# Fitting a minibinder to MraZ

The surface in question is a mostly helical patch, bordered by loops, on the transcriptional regulator MraZ from Cyclonatronum. The binder meant to cover it has 65 residues.

Target sequence: MASFKGEYENAIDNKGRVCFPAKLRKVVTPEFQDQYVIVIATDPCLYVYPLDHWEEVRTKLSGLNSFNKTASLLKRKLLRNSVDVTLDKQNRVAFSPRQMAHAGLQDKAVFIGCDDRIEIWSPEYLEQADAEFTDEMFAASFEALLGSDPHLTNNHDD

Starting binder: DDDDFDFDLDEFEELLEYIEENPSRFNYPKVAARAARMLERGARKNGVDPDDPRVRRVLDRLRAA

In silico complex, binder last:
Amino acid sequence: MASFKGEYENAIDNKGRVCFPAKLRKVVTPEFQDQYVIVIATDPCLYVYPLDHWEEVRTKLSGLNSFNKTASLLKRKLLRNSVDVTLDKQNRVAFSPRQMAHAGLQDKAVFIGCDDRIEIWSPEYLEQADAEFTDEMFAASFEALLGSDPHLTNNHDD
Amino acid sequence: DDDDFDFDLDEFEELLEYIEENPSRFNYPKVAARAARMLERGARKNGVDPDDPRVRRVLDRLRAA
Repeated sequence: MASFKGEYENAIDNKGRVCFPAKLRKVVTPEFQDQYVIVIATDPCLYVYPLDHWEEVRTKLSGLNSFNKTASLLKRKLLRNSVDVTLDKQNRVAFSPRQMAHAGLQDKAVFIGCDDRIEIWSPEYLEQADAEFTDEMFAASFEALLGSDPHLTNNHDD
Repeated sequence: DDDDFDFDLDEFEELLEYIEENPSRFNYPKVAARAARMLERGARKNGVDPDDPRVRRVLDRLRAA
């Protein structure tokens, strides 16, 4: 399963299309490099899954207890906000008006690899989100969640 | 290509409703200005009266951002 990382910024054209960064696209299994699912997230961004990653999300959703009301509501909301897309011959993705409005997209889109998915942010909303997670909070979270792993910390490894 | 951003009446209605239900997402002037331009274009393309009270109310809110 591909793992996404890095940050890439591309211009959105006047038809609402943006080039999908090649460094993210080429990590995807060849059969699915042009086939994705875009999800309108609860965060002010878009989540993007290659179609094969999306099938794993669907499998997990199908495994949820059908008698659980919260699981049913989650599944409905997630699927209602999801759209299949195919990149065009210039490897561009086209956003719907609702997707652009939700993520605050105007003239630039920032693609961020987030391990099992890609996130698409406007620069303005990304700046807001980054301001909410300070360097102090990052350091504290790193120590709390990962601090016992000597491969991830440099504290006195000698 | 040349044409062809299709912004049909269903998409226009969905955008309008989304903006009405999520006002805090449009507090940034650039985001609000973009949304206003999209609504104006969508209204024109689909024959929606730009002076329709609902459309005008939403546009006024976006322009005040």

Nothing here is measured: all structures and outcomes are computed predictions. Each candidate mutates the working design, the best binder so far. The starting binder has no reliable placement on MraZ, so its contacts are unknown.

## Candidate 1

Problem: True or false: mutating loop residues Asp1 to Glu and Phe7 to Leu, with Lys30 to Arg in helix 3, weakens predicted binding.

Solution: True, it weakens. The charges are conserved, and without a dependable pose the decline is unexplained.

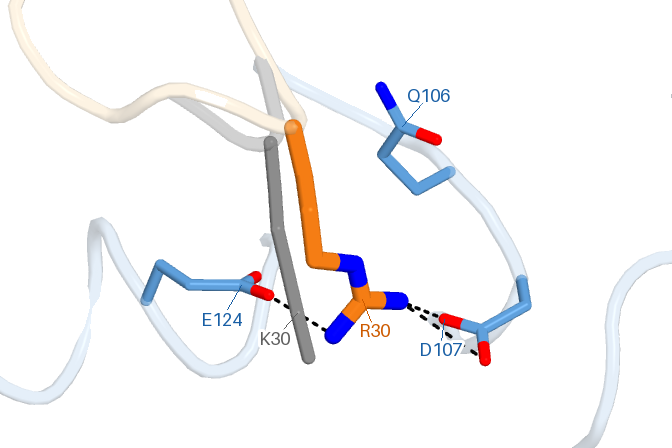
Lys30 to Arg near target Gln106, Asp107 and Glu124, with the old side chain gray, the new orange and target residues blue. Dashes in these pictures mark polar contacts in a single prediction; a bond that most other predictions lack is treated as absent in the text.

## Candidate 2

Problem: Is Tyr18 to His, a smaller ring in helix 1, worth pursuing for binding?

Solution: Not on its own; it is predicted to bind worse. No trustworthy contacts show why.

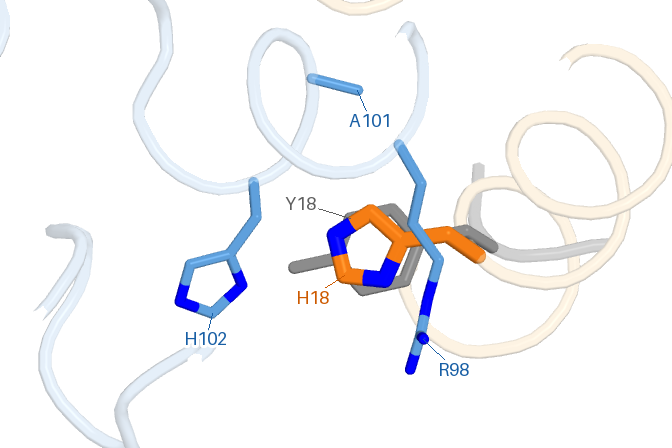
Tyr18 to His near target Arg98, Ala101 and His102.

## Candidate 3

Problem: If we mutate Glu11 to Trp in helix 1, should we expect improvement?

Solution: No, expect a decline. A bulky ring replaces an acid, and placement stays uncertain.

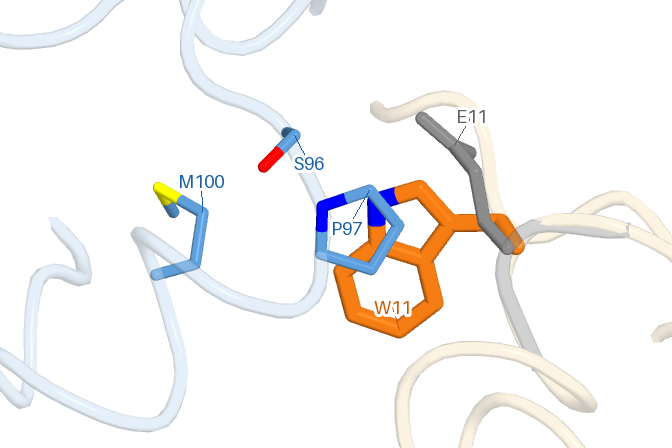
Glu11 to Trp near target Ser96, Pro97 and Met100, with the old binder overlaid on the new pose.

## Candidate 4

Problem: True or false: Arg34 to Tyr, trading charge for a ring in helix 3, weakens predicted binding.

Solution: False; it barely shifts. The pose remains unsettled, and the mutation is dropped.

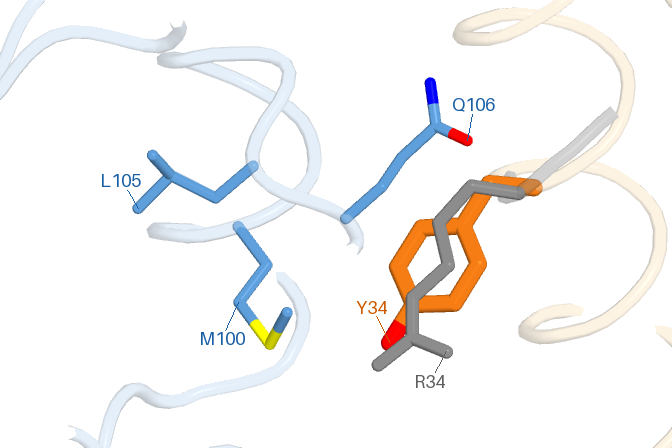
Arg34 to Tyr near target Met100, Leu105 and Gln106.

## Candidate 5

Problem: Is Phe26 to Asp, in helix 2, worth pursuing?

Solution: No, modelled binding is worse. Replacing a hydrophobic ring with a charge might disturb the binder's fold, though no reliable pose supports this.

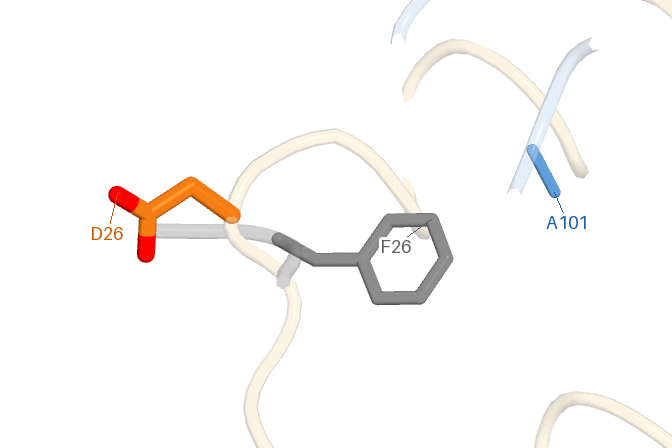
Phe26 to Asp near target Ala101.

## Candidate 6

Problem: If we mutate loop residue Asp4 to Tyr, should the binder improve?

Solution: No, expect no meaningful change. The added ring brings no definite placement, and the starting binder remains the working design.

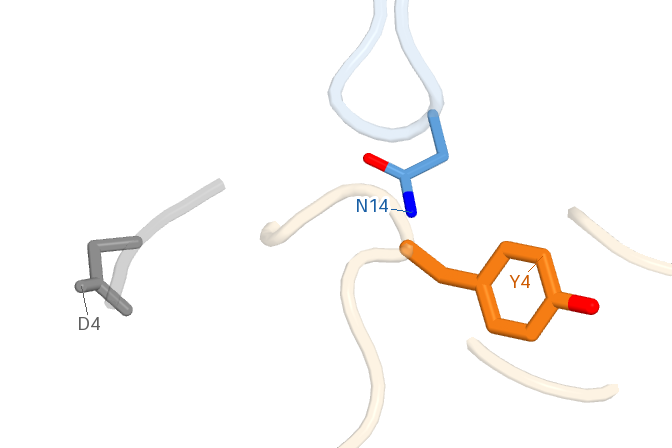
Asp4 to Tyr near target Asn14, with the old binder overlaid on the new pose.

## Candidate 7

Problem: True or false: Glu11 to Gln, removing a charge from helix 1, weakens predicted binding.

Solution: False; it hardly moves, and Glu11 stays. With the pose unresolved, this says little about that charge at an interface.

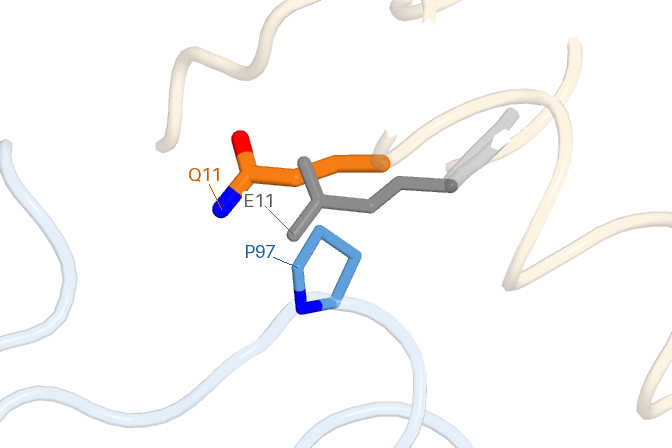
Glu11 to Gln near target Pro97.

## Candidate 8

Problem: Is it worth combining loop mutation Phe7 to Tyr with Glu14 to Tyr and Tyr18 to His in helix 1?

Solution: Yes, predicted binding improves, and this becomes the working design. A credible pose appears: Tyr7 rests on target Pro97, Tyr14 on target Arg98, and His18 against target Ala101 and His102. Aromatic faces suit proline rings and arginine's flat end, which may explain the gain. No mutation earns individual credit, and His18 alone is unfavorable in the starting binder.

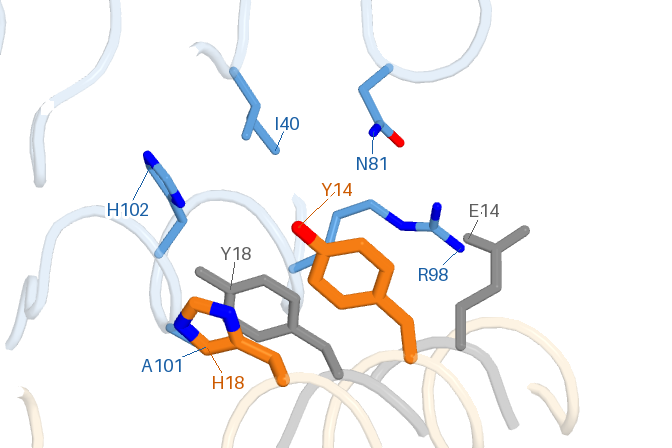
Tyr18 to His and Glu14 to Tyr near target Arg98, Ala101 and His102.

## Candidate 9

Problem: Binder Arg34, in helix 3, hydrogen-bonds to the backbone of target Leu105 and lies against target Gln106. Should we expect Arg34 to Ser to help?

Solution: No, expect a large decline. The placement becomes unreliable, probably because serine is too short to reach either partner.

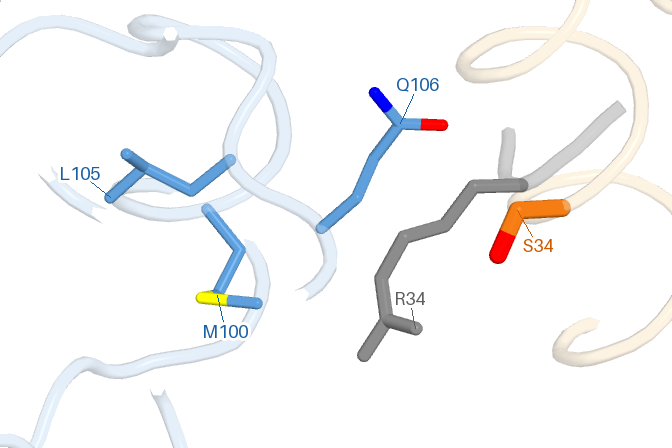
Arg34 to Ser, overlaid on the earlier pose, near target Leu105 and Gln106.

## Candidate 10

Problem: Binder loop residue Tyr28 leans on target Glu124. True or false: Tyr28 to Lys weakens predicted binding.

Solution: True, it weakens, and the pose turns uncertain. Lysine could in principle pair with glutamate, but a ring's broad surface seems more useful here.

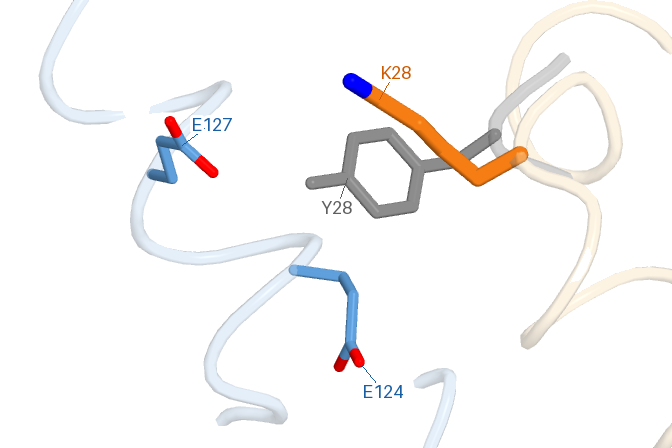
Tyr28 to Lys near target Glu124 and Glu127.

## Candidate 11

Problem: Binder loop residue Phe5 nestles against target Gly16, Pro97 and Met100. Is Phe5 to Tyr worth pursuing?

Solution: No, it is predicted to bind worse. On the target, tyrosine keeps Gly16 and Pro97, adds Lys15 and hydrogen-bonds to the Gly16 backbone, but loses Met100. The new bond apparently cannot repay the lost hydrophobic contact.

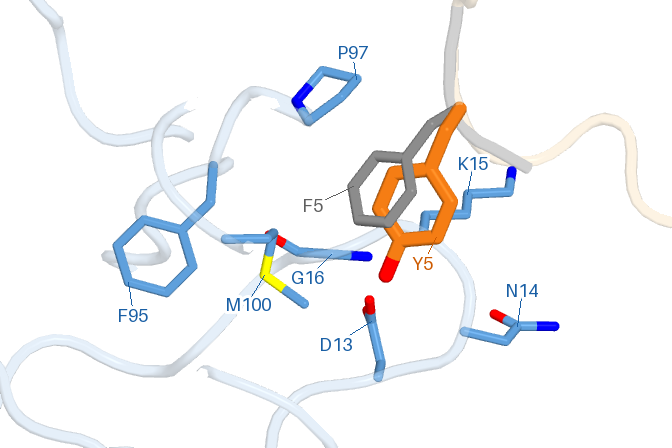
Phe5 to Tyr near target Lys15, Gly16, Pro97 and Met100.

## Candidate 12

Problem: In helix 1, binder Glu11 touches target Pro97 and Arg98, forming a salt bridge with that arginine and a hydrogen bond to its backbone. Binder Tyr14 also meets the arginine, while Met38 in helix 3 meets the proline. Should Glu11 to Asp, Tyr14 to Leu and Met38 to Lys together bring improvement?

Solution: No, expect a steep decline, with no dependable pose. A shorter acid, a missing ring and a charge beside nonpolar proline could each contribute.

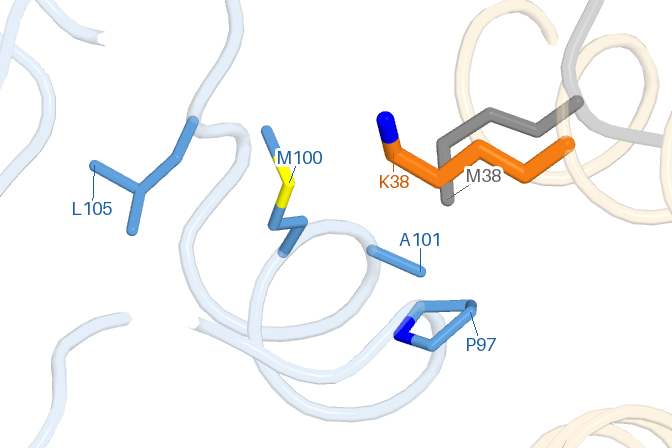
Met38 to Lys near target Pro97, Met100 and Ala101.

## Candidate 13

Problem: Binder His18 touches target Ala101 and His102, while binder Tyr28 and Lys30 meet target Glu124, the lysine through a salt bridge. True or false: combining His18 to Leu, Tyr28 to Phe and Lys30 to Ser weakens predicted binding.

Solution: False; it barely shifts, so the working design stands. Leu18 keeps the same partners, Phe28 adds target Gln128, and Ser30 replaces the salt bridge with a hydrogen bond. Binder Arg25 moves its hydrogen bond from the target backbone at Thr42 to that at His102. Gains and losses may cancel.

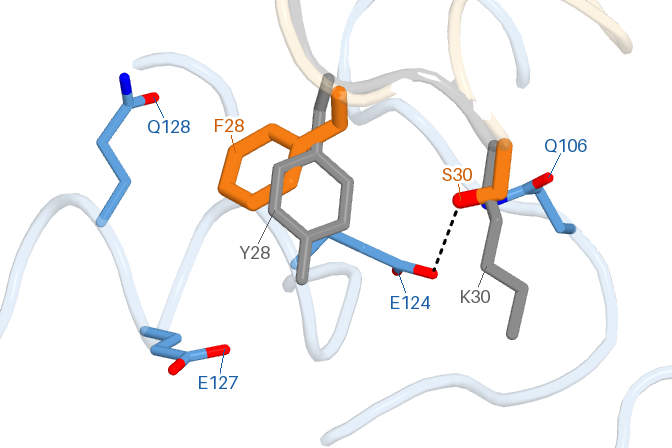
Tyr28 to Phe and Lys30 to Ser near target Glu124 and Gln128.

## Candidate 14

Problem: Binder loop residues Asp3 and Phe5 respectively graze target Asn14 and cover target Gly16, Pro97 and Met100. Arg25, in helix 2, touches target Pro44, hydrogen-bonds to target Thr42's backbone and bonds through its own backbone to target Tyr125. Is combining Asp3 to Gly, Phe5 to Val and Arg25 to Met worthwhile?

Solution: No, computed binding is worse and the placement doubtful. Losing the ring or arginine's polar tip could be responsible, as could glycine's flexibility.

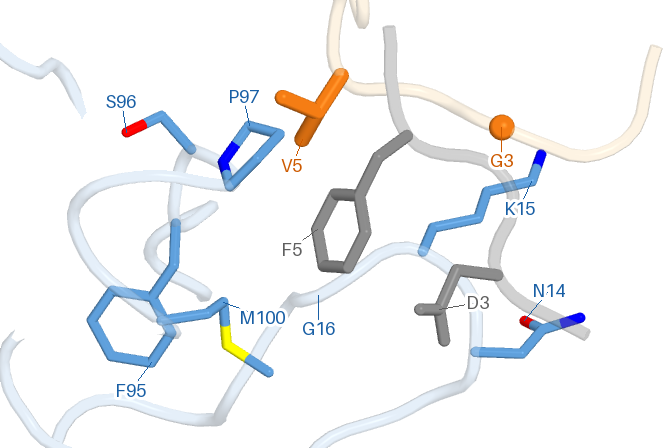
Phe5 to Val and Asp3 to Gly, overlaid on the earlier pose, near target Asn14, Gly16 and Pro97.

## Candidate 15

Problem: Binder Tyr28 contacts target Glu124 from its loop. If we introduce Tyr28 to Phe alone, should we expect improvement?

Solution: Yes, improvement is expected, and the working design adopts it. The ring now meets target Glu124, Tyr125 and Gln128, perhaps settling closer without its hydroxyl. This suggests that the accompanying mutations in candidate 13 offset the benefit.

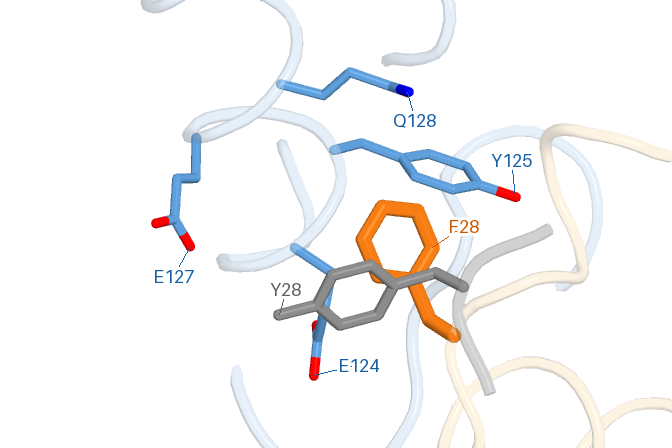
Tyr28 to Phe near target Glu124, Tyr125 and Gln128.

## Candidate 16

Problem: Binder Phe5 now sits against target Gly16, Ser96, Pro97 and Met100. True or false: Phe5 to Leu weakens predicted binding.

Solution: True, and greatly; no reliable pose remains. Leucine is also hydrophobic, so, taken with the tyrosine and valine candidates, this suggests a need for a flat, wholly nonpolar ring.

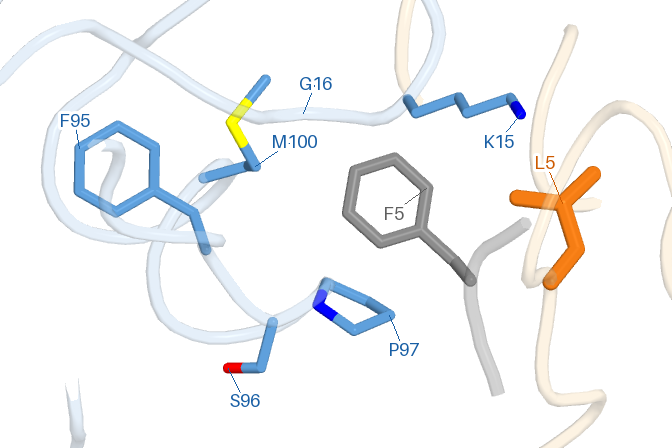
Phe5 to Leu, overlaid on the earlier pose, near target Gly16, Ser96, Pro97 and Met100.

## Candidate 17

Problem: Binder Leu15, in helix 1, only brushes target Pro97 and Ala101. Is Leu15 to Val worth pursuing?

Solution: Yes, it is predicted to bind far better and is kept. Though smaller, valine fits against both residues. Binder Val31 gains contact with target Gln106, binder Arg34 hydrogen-bonds to that residue's backbone, and binder Met38 reaches target Ala101, although Phe28 loses target Gln128. The shorter side chain may let helices 1 and 3 seat more snugly.

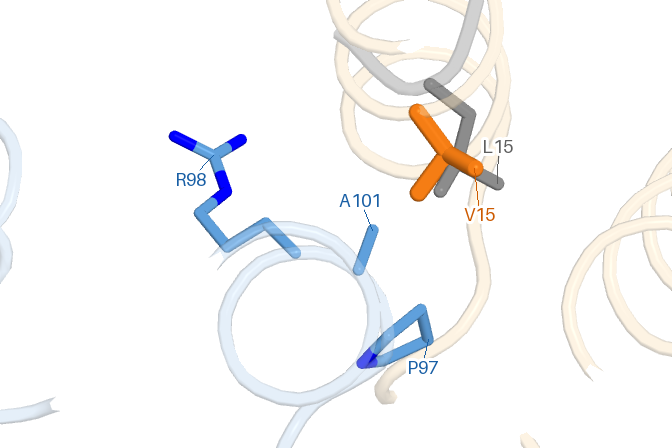
Leu15 to Val near target Pro97, Arg98 and Ala101.

## What MraZ wants from a binder

The best design is candidate 17, predicted to bind far better than the start. It carries Phe7 to Tyr, Glu14 to Tyr, Leu15 to Val, Tyr18 to His and Tyr28 to Phe.

Final binder: DDDDFDYDLDEFEYVLEHIEENPSRFNFPKVAARAARMLERGARKNGVDPDDPRVRRVLDRLRAA

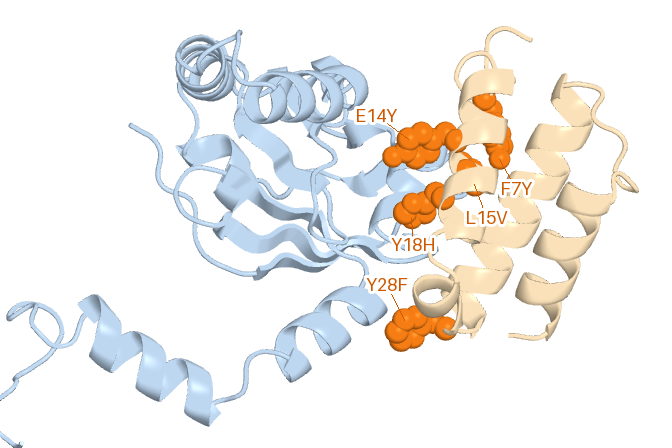
The final complex, with the target pale blue, the binder pale orange and side chains that differ from the start as orange spheres.

The predictions favor close packing along the target helix from Pro97 to His102. Compact Val15 and hydrophobic Met38 on the binder cover target Pro97 and Ala101, flanked by rings at binder positions 7, 14 and 18, while Glu11 pairs with target Arg98. Of these, only valine's benefit is shown in isolation.

Nearby, they favor a nonpolar ring at binder position 28 against target Glu124 and Tyr125, and a long hydrogen-bond donor at 34 reaching the target backbone. Binder Arg25 and Val31 add packing, and Lys30 now pairs with target Asp107. Phenylalanine is also preferred at binder position 5, although it is not among the final modelled contacts.

The predictions argue against shortening binder Arg34, placing lysine at 28, and removing or hydroxylating the ring at 5. On this surface, fit appears to matter more than added bulk or an extra polar group.